Mutating a minibinder against an agglutinin C-terminal domain-containing protein

The target is an agglutinin C-terminal domain-containing protein from a viral metagenome.

Target sequence: MGVIVELAHAKKRIKELEAQIAEPQPLEFYETQQPVSTQQITFNELYHLLRSFFPNAGINLGENYRFLCHYDDIAVFLAQDQTNKMDYVSDSREISSYDCNVFANRLLGQFSVPGWADLTFGKVWLSVPAHALNIAITEDKNLWYVEPQTDELKEFTTYEPANIRFVEM

Starting binder: SRIERTIEELRRFVARLNRMVRRGELSPEEIVEFAEVALLLTKVRIMLARAQGDREGAKRLFREYIRAFREKRRAQRAVAAQ

Structure prediction before any mutation:
């Protein structure tokens, strides 16, 4: 059997497993482990980095410095995230960024605990498609999107940078 | 359980294909498809760990998920460079 055929079969089996797994029990949010990040970025450095990603965004930064995310920190935090267990309530005005805003605000708020609040984790508003979601900047200064409804990571190229209207970090 | 046995079979399949990648036996396009399958399997393992309340397992598996995501990106860039 060829490798491509074997991979297609494996993919199908994995999708069947997804359908069989019951919804997980909510986990307690509190995380006692501290992040492992050690690499700082100053307000000015972070502002210029974000501007380089998002030419049209309003950028709101709340701290004089932050710590760039380590990949392990993202993994640890998202493993415990309960935001994706919240019921999505669709706004009757289509799927507006306001409902997505609530999800993105909740995930950002869950990061707002001692030790973790200093990381370069934030929220963005995207105009096309109309959506609010999260971002993380890693120690290699790459930017990743985080979908708060699923905890999915997405590459920077997933969305048109010019369509990011607002960044909060 | 049946779910756990299926996951173990898929893990052995992924391990076999990973050895083939190291030996240079897969095309760039096949490596992209393999990376996708490896990523999807890790996602399902996270779902199961969460369903079982296995907090430490979920952390470990999210680290694997991030590594698999980076491997897929690397494979995709290699195809694009052809």
């Amino acid at each position: 059997m060829g490798v491509i055929v074997e991979l297609a079969h494996a993919k199908k089996r994995i999708k069947e497993l997804e359908a069989q797994i019951a919804e997980p029990q909510p986990l307690e949010f509190y995380e006692t482990q501290q992040p492992v990040s050690t690499q700082q970025i100053t307000f000015n450095e972070l502002y210029h980095l974000l501007r380089s990603f998002f030419p049209n965004a309003g950028i709101n930064l709340g701290e004089n410095y932050r710590f760039l995310c380590h990949y392990d920190d993202i993994a640890v935090f998202l493993a415990q995230d309960q935001t994706n267990k919240m019921d999505y309530v669709s706004d009757s005005r289509e799927i507006s960024s306001y409902d997505c805003n609530v999800f993105a605000n909740r995930l950002l708020g869950q990061f707002s605990v001692p030790g973790w609040a200093d990381l370069t984790f934030g929220k963005v508003w995207l105009s096309v498609p109309a959506h609010a979601l999260n971002i993380a900047i890693t120690e290699d200064k790459n930017l990743w999107y985080v979908e708060p409804q699923t905890d999915e990571l997405k590459e920077f190229t997933t969305y048109e940078p010019a369509n990011i209207r607002f960044v909060e970090m | 359980s049946r779910i756990e046995r299926t996951i173990e079979e898929l893990r052995r399949f992924v391990a076999r294909l990973n050895r083939m990648v190291r030996r240079g036996e897969l095309s760039p396009e096949e490596i992209v498809e393999f990376a996708e399958v490896a990523l999807l399997l890790t996602k399902v393992r996270i779902m199961l760990a969460r369903a079982q309340g296995d907090r430490e397992g979920a952390k470990r598996l999210f680290r694997e998920y991030i590594r698999a995501f980076r491997e897929k990106r690397r494979a995709q860039r290699a195809v694009a460079a052809q």

Every structure and outcome here comes from a prediction model, so real binding may differ.

What does Glu30Gln + Arg55Ala do to the starting binder? Predicted binding is essentially unchanged, so the start remains the working design. In the binder's second helix, Gln30 keeps glutamate's contact with target Ile4 but lets go of Val3. In the third helix, Ala55 loses arginine's contact with target Gln80. Both lost contacts appear dispensable.

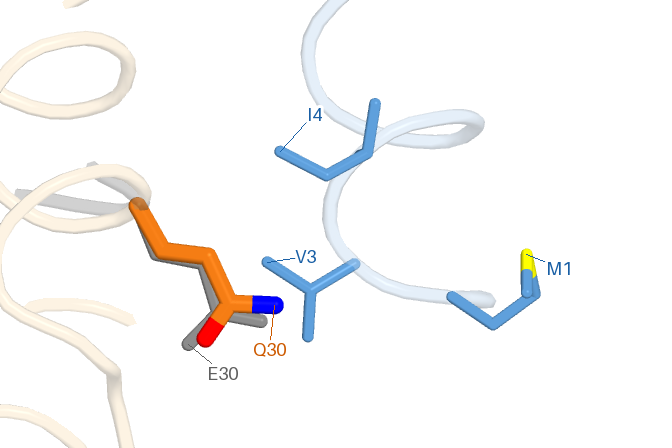
Glu30Gln near target Met1, Val3 and Ile4, with the old side chain in gray, the new one in orange and target residues in blue. Each close-up shows one of several predicted models, with close polar atoms joined by dashes; the text counts only contacts that most of the models share.

How does Glu9Asn + Ala51Val fare? Predicted binding stays about level, and the variant is set aside. Asn9, in the first helix, gives up a salt bridge to target Arg13, while Val51 meets target Ile21 more fully than alanine did. The binder also shifts, losing contacts with target Ala75 and Val76, so gains and losses may cancel.

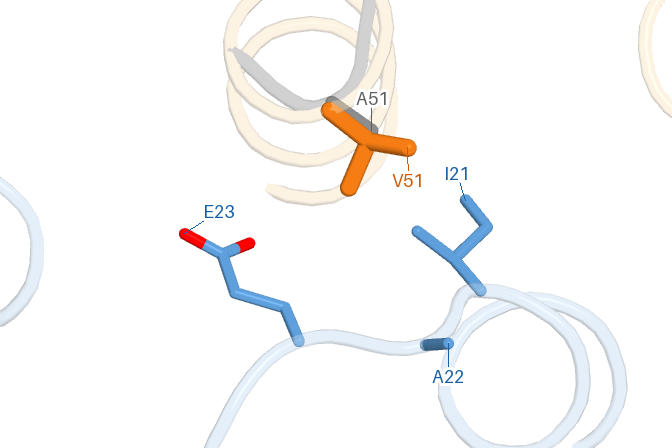
Ala51Val beside target Ile21, Ala22 and Glu23, with the old binder laid onto the new pose.

What about Thr6Glu + Phe13Leu? There is no real change in predicted binding, and neither mutation is kept. Glu6 rests against target Leu17, as threonine did. The binder's Phe13 spanned target Glu6, Leu7 and Ala10, whereas the smaller leucine reaches only the first. The contacts don't explain why this costs so little.

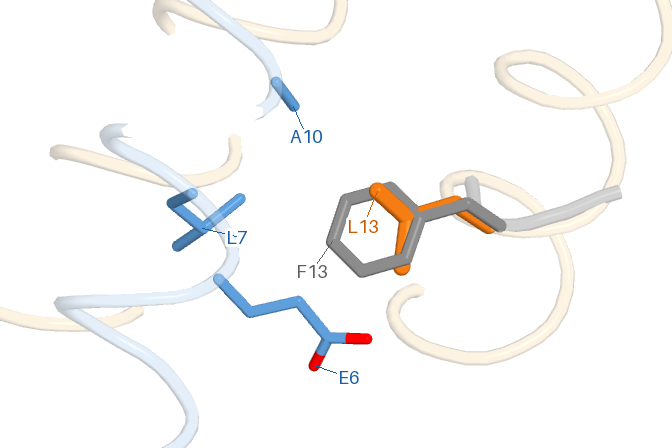
Phe13Leu with target Glu6, Leu7 and Ala10.

What happens with Ile3His + Val44Lys + Phe69Tyr? Predicted binding is weaker, and the variant is dropped. The model cannot place this binder reliably, so only the old contacts offer clues. Ile3 lay against target Leu17, Gln20 and Ile21, Val44 against Ile14, Leu17 and Glu18, and Phe69 against a patch including Trp144 and Leu153. Adding polarity to three largely hydrophobic contacts could be costly, but no single mutation can be blamed.

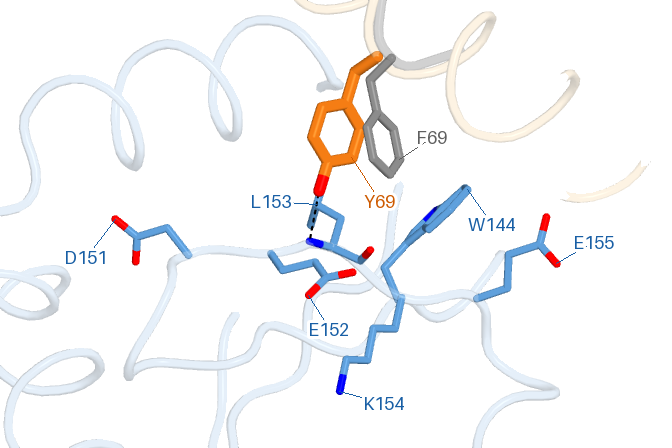
Phe69Tyr with target Trp144 and the stretch from Asp151 to Glu155.

And Met47Phe on its own? Predicted binding is stronger, and this becomes the working design. Methionine, in the second helix, touched target Glu18 and Ile21. The phenylalanine instead meets Gln82 and Lys85, whose long side chains can lie against a flat ring. The binder shifts too, losing some contacts while its Lys43 gains a hydrogen bond to the backbone of target Leu78. The benefit may therefore come from the new seating as well as the ring itself.

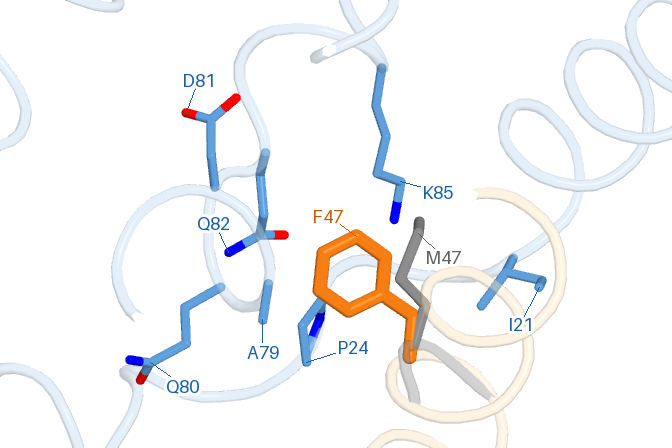
Met47Phe near target Ile21, Gln80, Gln82 and Lys85, with the old binder laid onto the new pose.

Where does Leu48Arg + Phe69His lead? To weaker predicted binding, so it is discarded. Leu48 sat against target Ile21, which arginine only grazes. In the shifted pose, Phe69 covers target Tyr71, Ile74, Ala75, Leu78 and Leu153, and the smaller, more polar histidine retains just Ala75 and Leu153. Both mutations thin out hydrophobic contact, a likely reason for the decline.

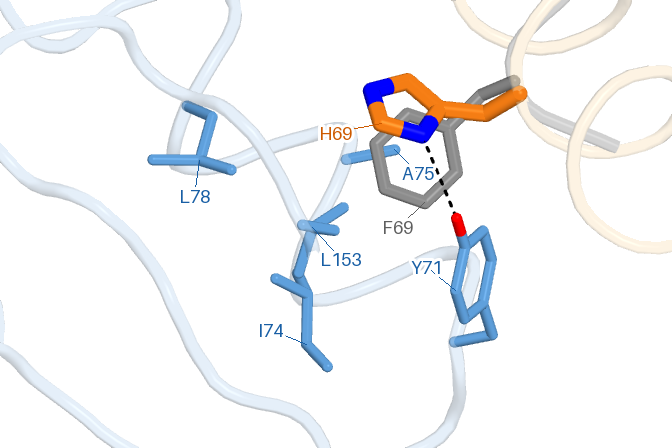
Phe69His with target Tyr71, Ile74, Ala75, Leu78 and Leu153.

What comes of Glu9Ser + Phe62Met + Arg77Glu? Predicted binding strengthens, and all three join the working design. Ser9 replaces the salt bridge to target Arg13 with a hydrogen bond. Met62, in the third helix, keeps phenylalanine's contacts with target Val76 and Ala79 and adds Gln80, perhaps because a flexible chain follows the surface better. Position 77 only brushes target Glu155 before and after. The credit belongs to the set.

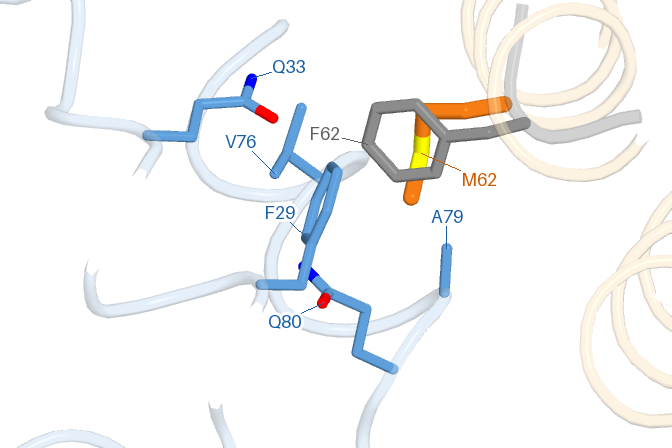
Phe62Met with target Val76, Ala79 and Gln80, along with Phe29 and Gln33.

Does Glu8Arg make a difference? Predicted binding holds about steady, and the mutation is left behind. Neither side chain at this first-helix position makes lasting contact with the target, which probably explains why reversing the charge matters so little.

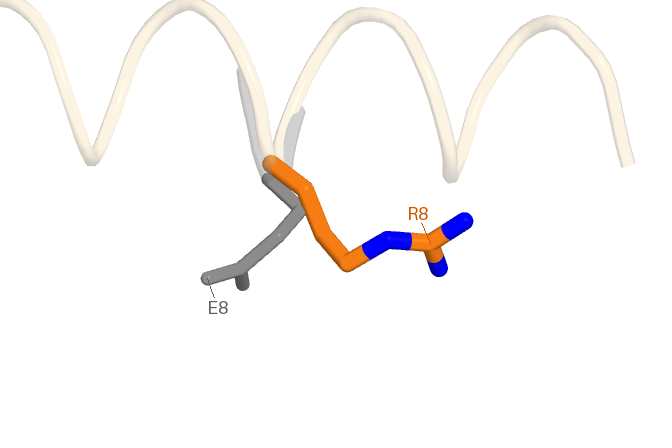
Glu8Arg, with no target residue close enough to be drawn.

What does Met62Thr do? It weakens predicted binding, so methionine stays. The short, polar threonine only skims target Ala79, where methionine reached Val76, Ala79 and Gln80. The binder's Phe47 also loses its contact with Gln80. This lone mutation suggests that position 62 needs a long or bulky hydrophobic side chain.

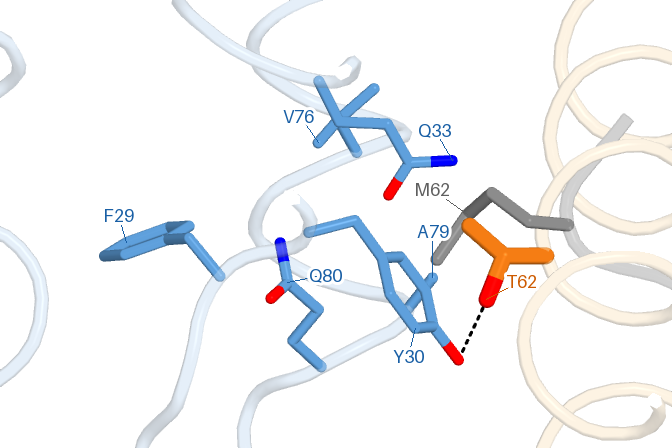
Met62Thr with target Val76, Ala79 and Gln80, along with Phe29, Tyr30 and Gln33.

How about Phe47Leu + Phe69Glu + Ala80Arg? Predicted binding comes out weaker, and the working design stands. The pose moves, and Leu47 meets target Glu18 and Leu27 in place of Gln80, Gln82 and Lys85. Glu69 leaves the hydrophobic patch, a poor home for a charge, and touches target Gln34. Position 80 makes no lasting contact either way, so the two lost rings are the likelier causes.

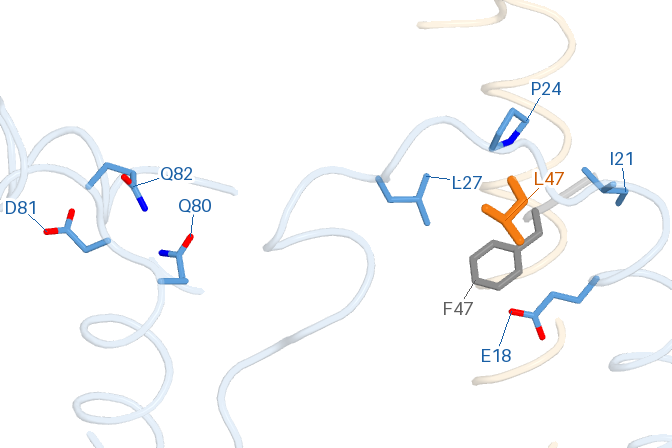
Phe47Leu with target Glu18, Leu27, Gln80 and Gln82 among the residues shown.

What follows from Val37Thr + Lys43Tyr + Phe69Ser? Predicted binding is far weaker, and none is kept. Thr37 preserves valine's contacts with target Leu7 and Lys11, but the binder shifts. Lys43 had formed a salt bridge with target Asp151 and hydrogen bonds to the backbone of Leu78 and Asp81, while the uncharged tyrosine merely grazes Glu18. Ser69 has no lasting target contact. Losing a polar anchor and a hydrophobic one together may explain the size of the drop.

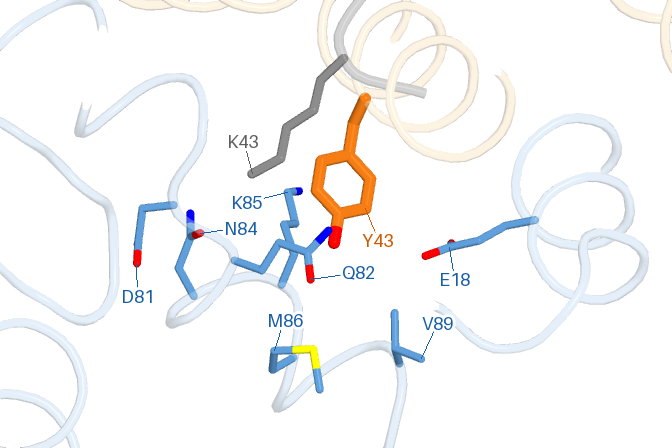
Lys43Tyr with target Glu18, Asp81 and the nearby Gln82, Asn84 and Lys85.

What is the effect of Arg16Lys + Glu36Ser + Phe69Tyr? The model predicts weaker binding, so the variant is passed over. Lys16 maintains the salt bridge to target Glu6. Ser36 loses glutamate's contact with target Lys11, but also eases a close approach of like charges at Glu152. Tyr69 keeps all of phenylalanine's partners and adds target Leu78. Its hydroxyl may suit that greasy patch poorly, but the contacts give no clear explanation.

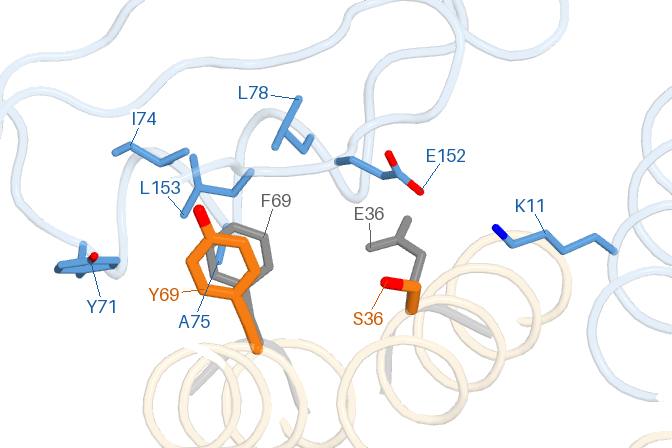
Phe69Tyr and Glu36Ser with target Lys11, Tyr71, Ile74, Ala75, Leu78, Glu152 and Leu153.

How does the binder respond to Leu26Glu + Phe69Met + Gln76Glu? With much weaker predicted binding, and the variant is dropped. Glu26, in the loop after the first helix, loses leucine's contact with target Val3. Met69 holds most of the phenylalanine's patch but misses target Ile74. Glu76 gives up a hydrogen bond to the backbone of target Leu153 and sets a negative charge beside Glu155. Each could contribute to the loss.

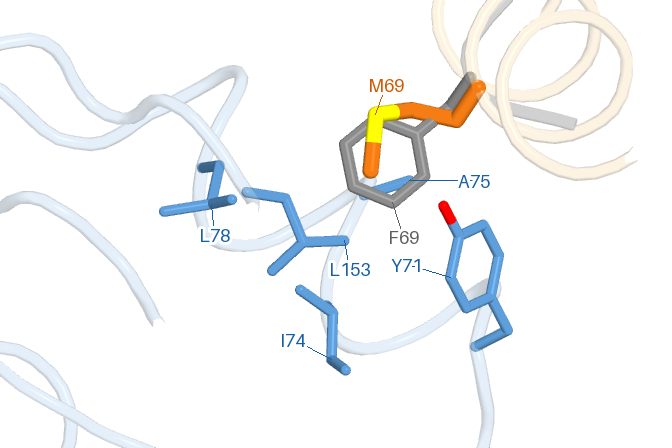
Phe69Met with target Tyr71, Ile74, Ala75, Leu78 and Leu153.

What does Lys72Tyr + Gln76Val bring? Stronger predicted binding, and the pair enters the working design. In the third helix, Tyr72 hydrogen-bonds to the backbone of target Leu153, as lysine did, and now also leans against that residue. Val76 trades glutamine's contacts with target Leu153 and Glu155 for one with Trp144, which the binder's Arg73 and Glu77 now touch as well. Better coverage of these hydrophobic strand residues is a plausible reason, though neither mutation is tested alone.

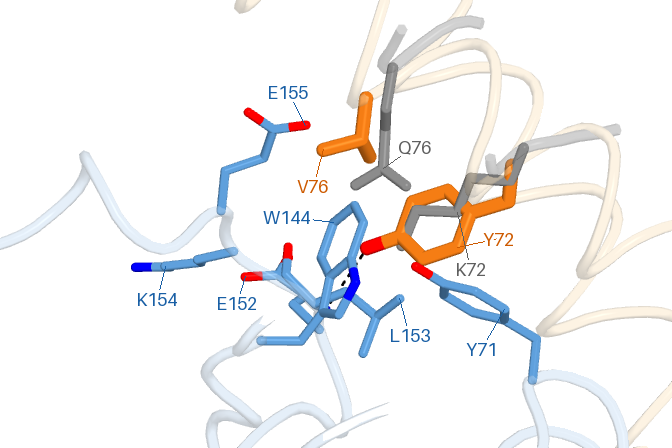
Gln76Val and Lys72Tyr with target Trp144, Leu153, Glu155 and their neighbors.

And Thr6Asp + Phe47Met + Glu77Arg? Predicted binding weakens, so the working design is retained. Asp6 stays against target Leu17 but loses threonine's hydrogen bond to Arg13. Met47 returns to target Glu18 and Ile21, leaving Glu23, Gln80, Gln82 and Lys85. Arg77 turns a like-charge pairing with target Glu155 into a salt bridge, which evidently does not compensate. Given the earlier gain from Met47Phe alone, the missing ring is the leading suspect.

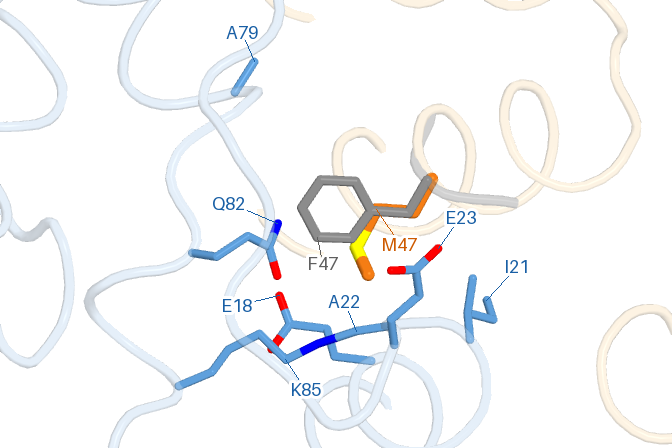
Phe47Met with target Glu18, Ile21, Glu23, Gln82 and Lys85 among the residues shown.

The best design overall carries Glu9Ser + Met47Phe + Phe62Met + Lys72Tyr + Gln76Val + Arg77Glu. Its predicted binding is far stronger than that of the start, and the model is confident in its interface.

Final binder: SRIERTIESLRRFVARLNRMVRRGELSPEEIVEFAEVALLLTKVRIFLARAQGDREGAKRLMREYIRAFREYRRAVEAVAAQ

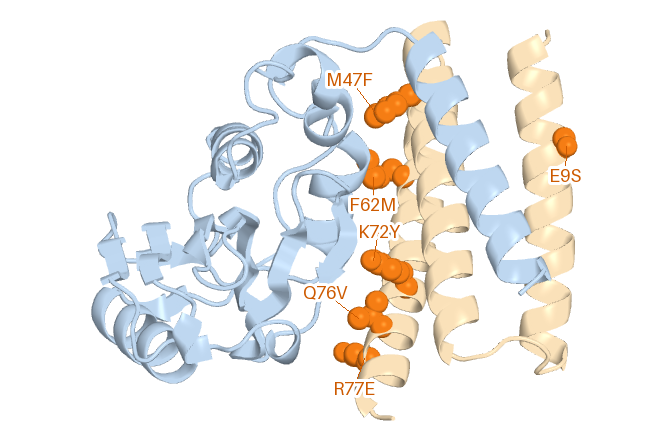
The whole final complex, with the target in pale blue, the binder in pale orange and the side chains that differ from the start as orange spheres.

The predictions favor a binder that covers two areas of this target. Along the target's N-terminal helix, they keep hydrophobic binder residues such as Leu10, Phe13, Leu26, Val37, Val44 and Leu48 against the strip from Val3 to Ile21, flanked by salt bridges to target Glu6 and Lys11.

The gains center on the other area, around the target's Tyr71 to Lys85 and its nearby strands. Here the predictions favor phenylalanine at binder position 47 against target Gln82 and Lys85, and a long hydrophobic side chain at 62 over Val76 and Ala79. The binder's Tyr72 and Val76 together suit target Leu153 and Trp144, and its Lys43 supplies a positive charge for Asp151. Phenylalanine also looks best at 69, against target Ile74, Ala75 and Leu153: every variant replacing it has weaker predicted binding, though each carries other mutations too.

The things to avoid, by these predictions, are a short polar residue at binder position 62, loss of the ring at 47 and, more tentatively, charged or polar groups in place of the hydrophobic contacts at 26, 44, 48 and 69.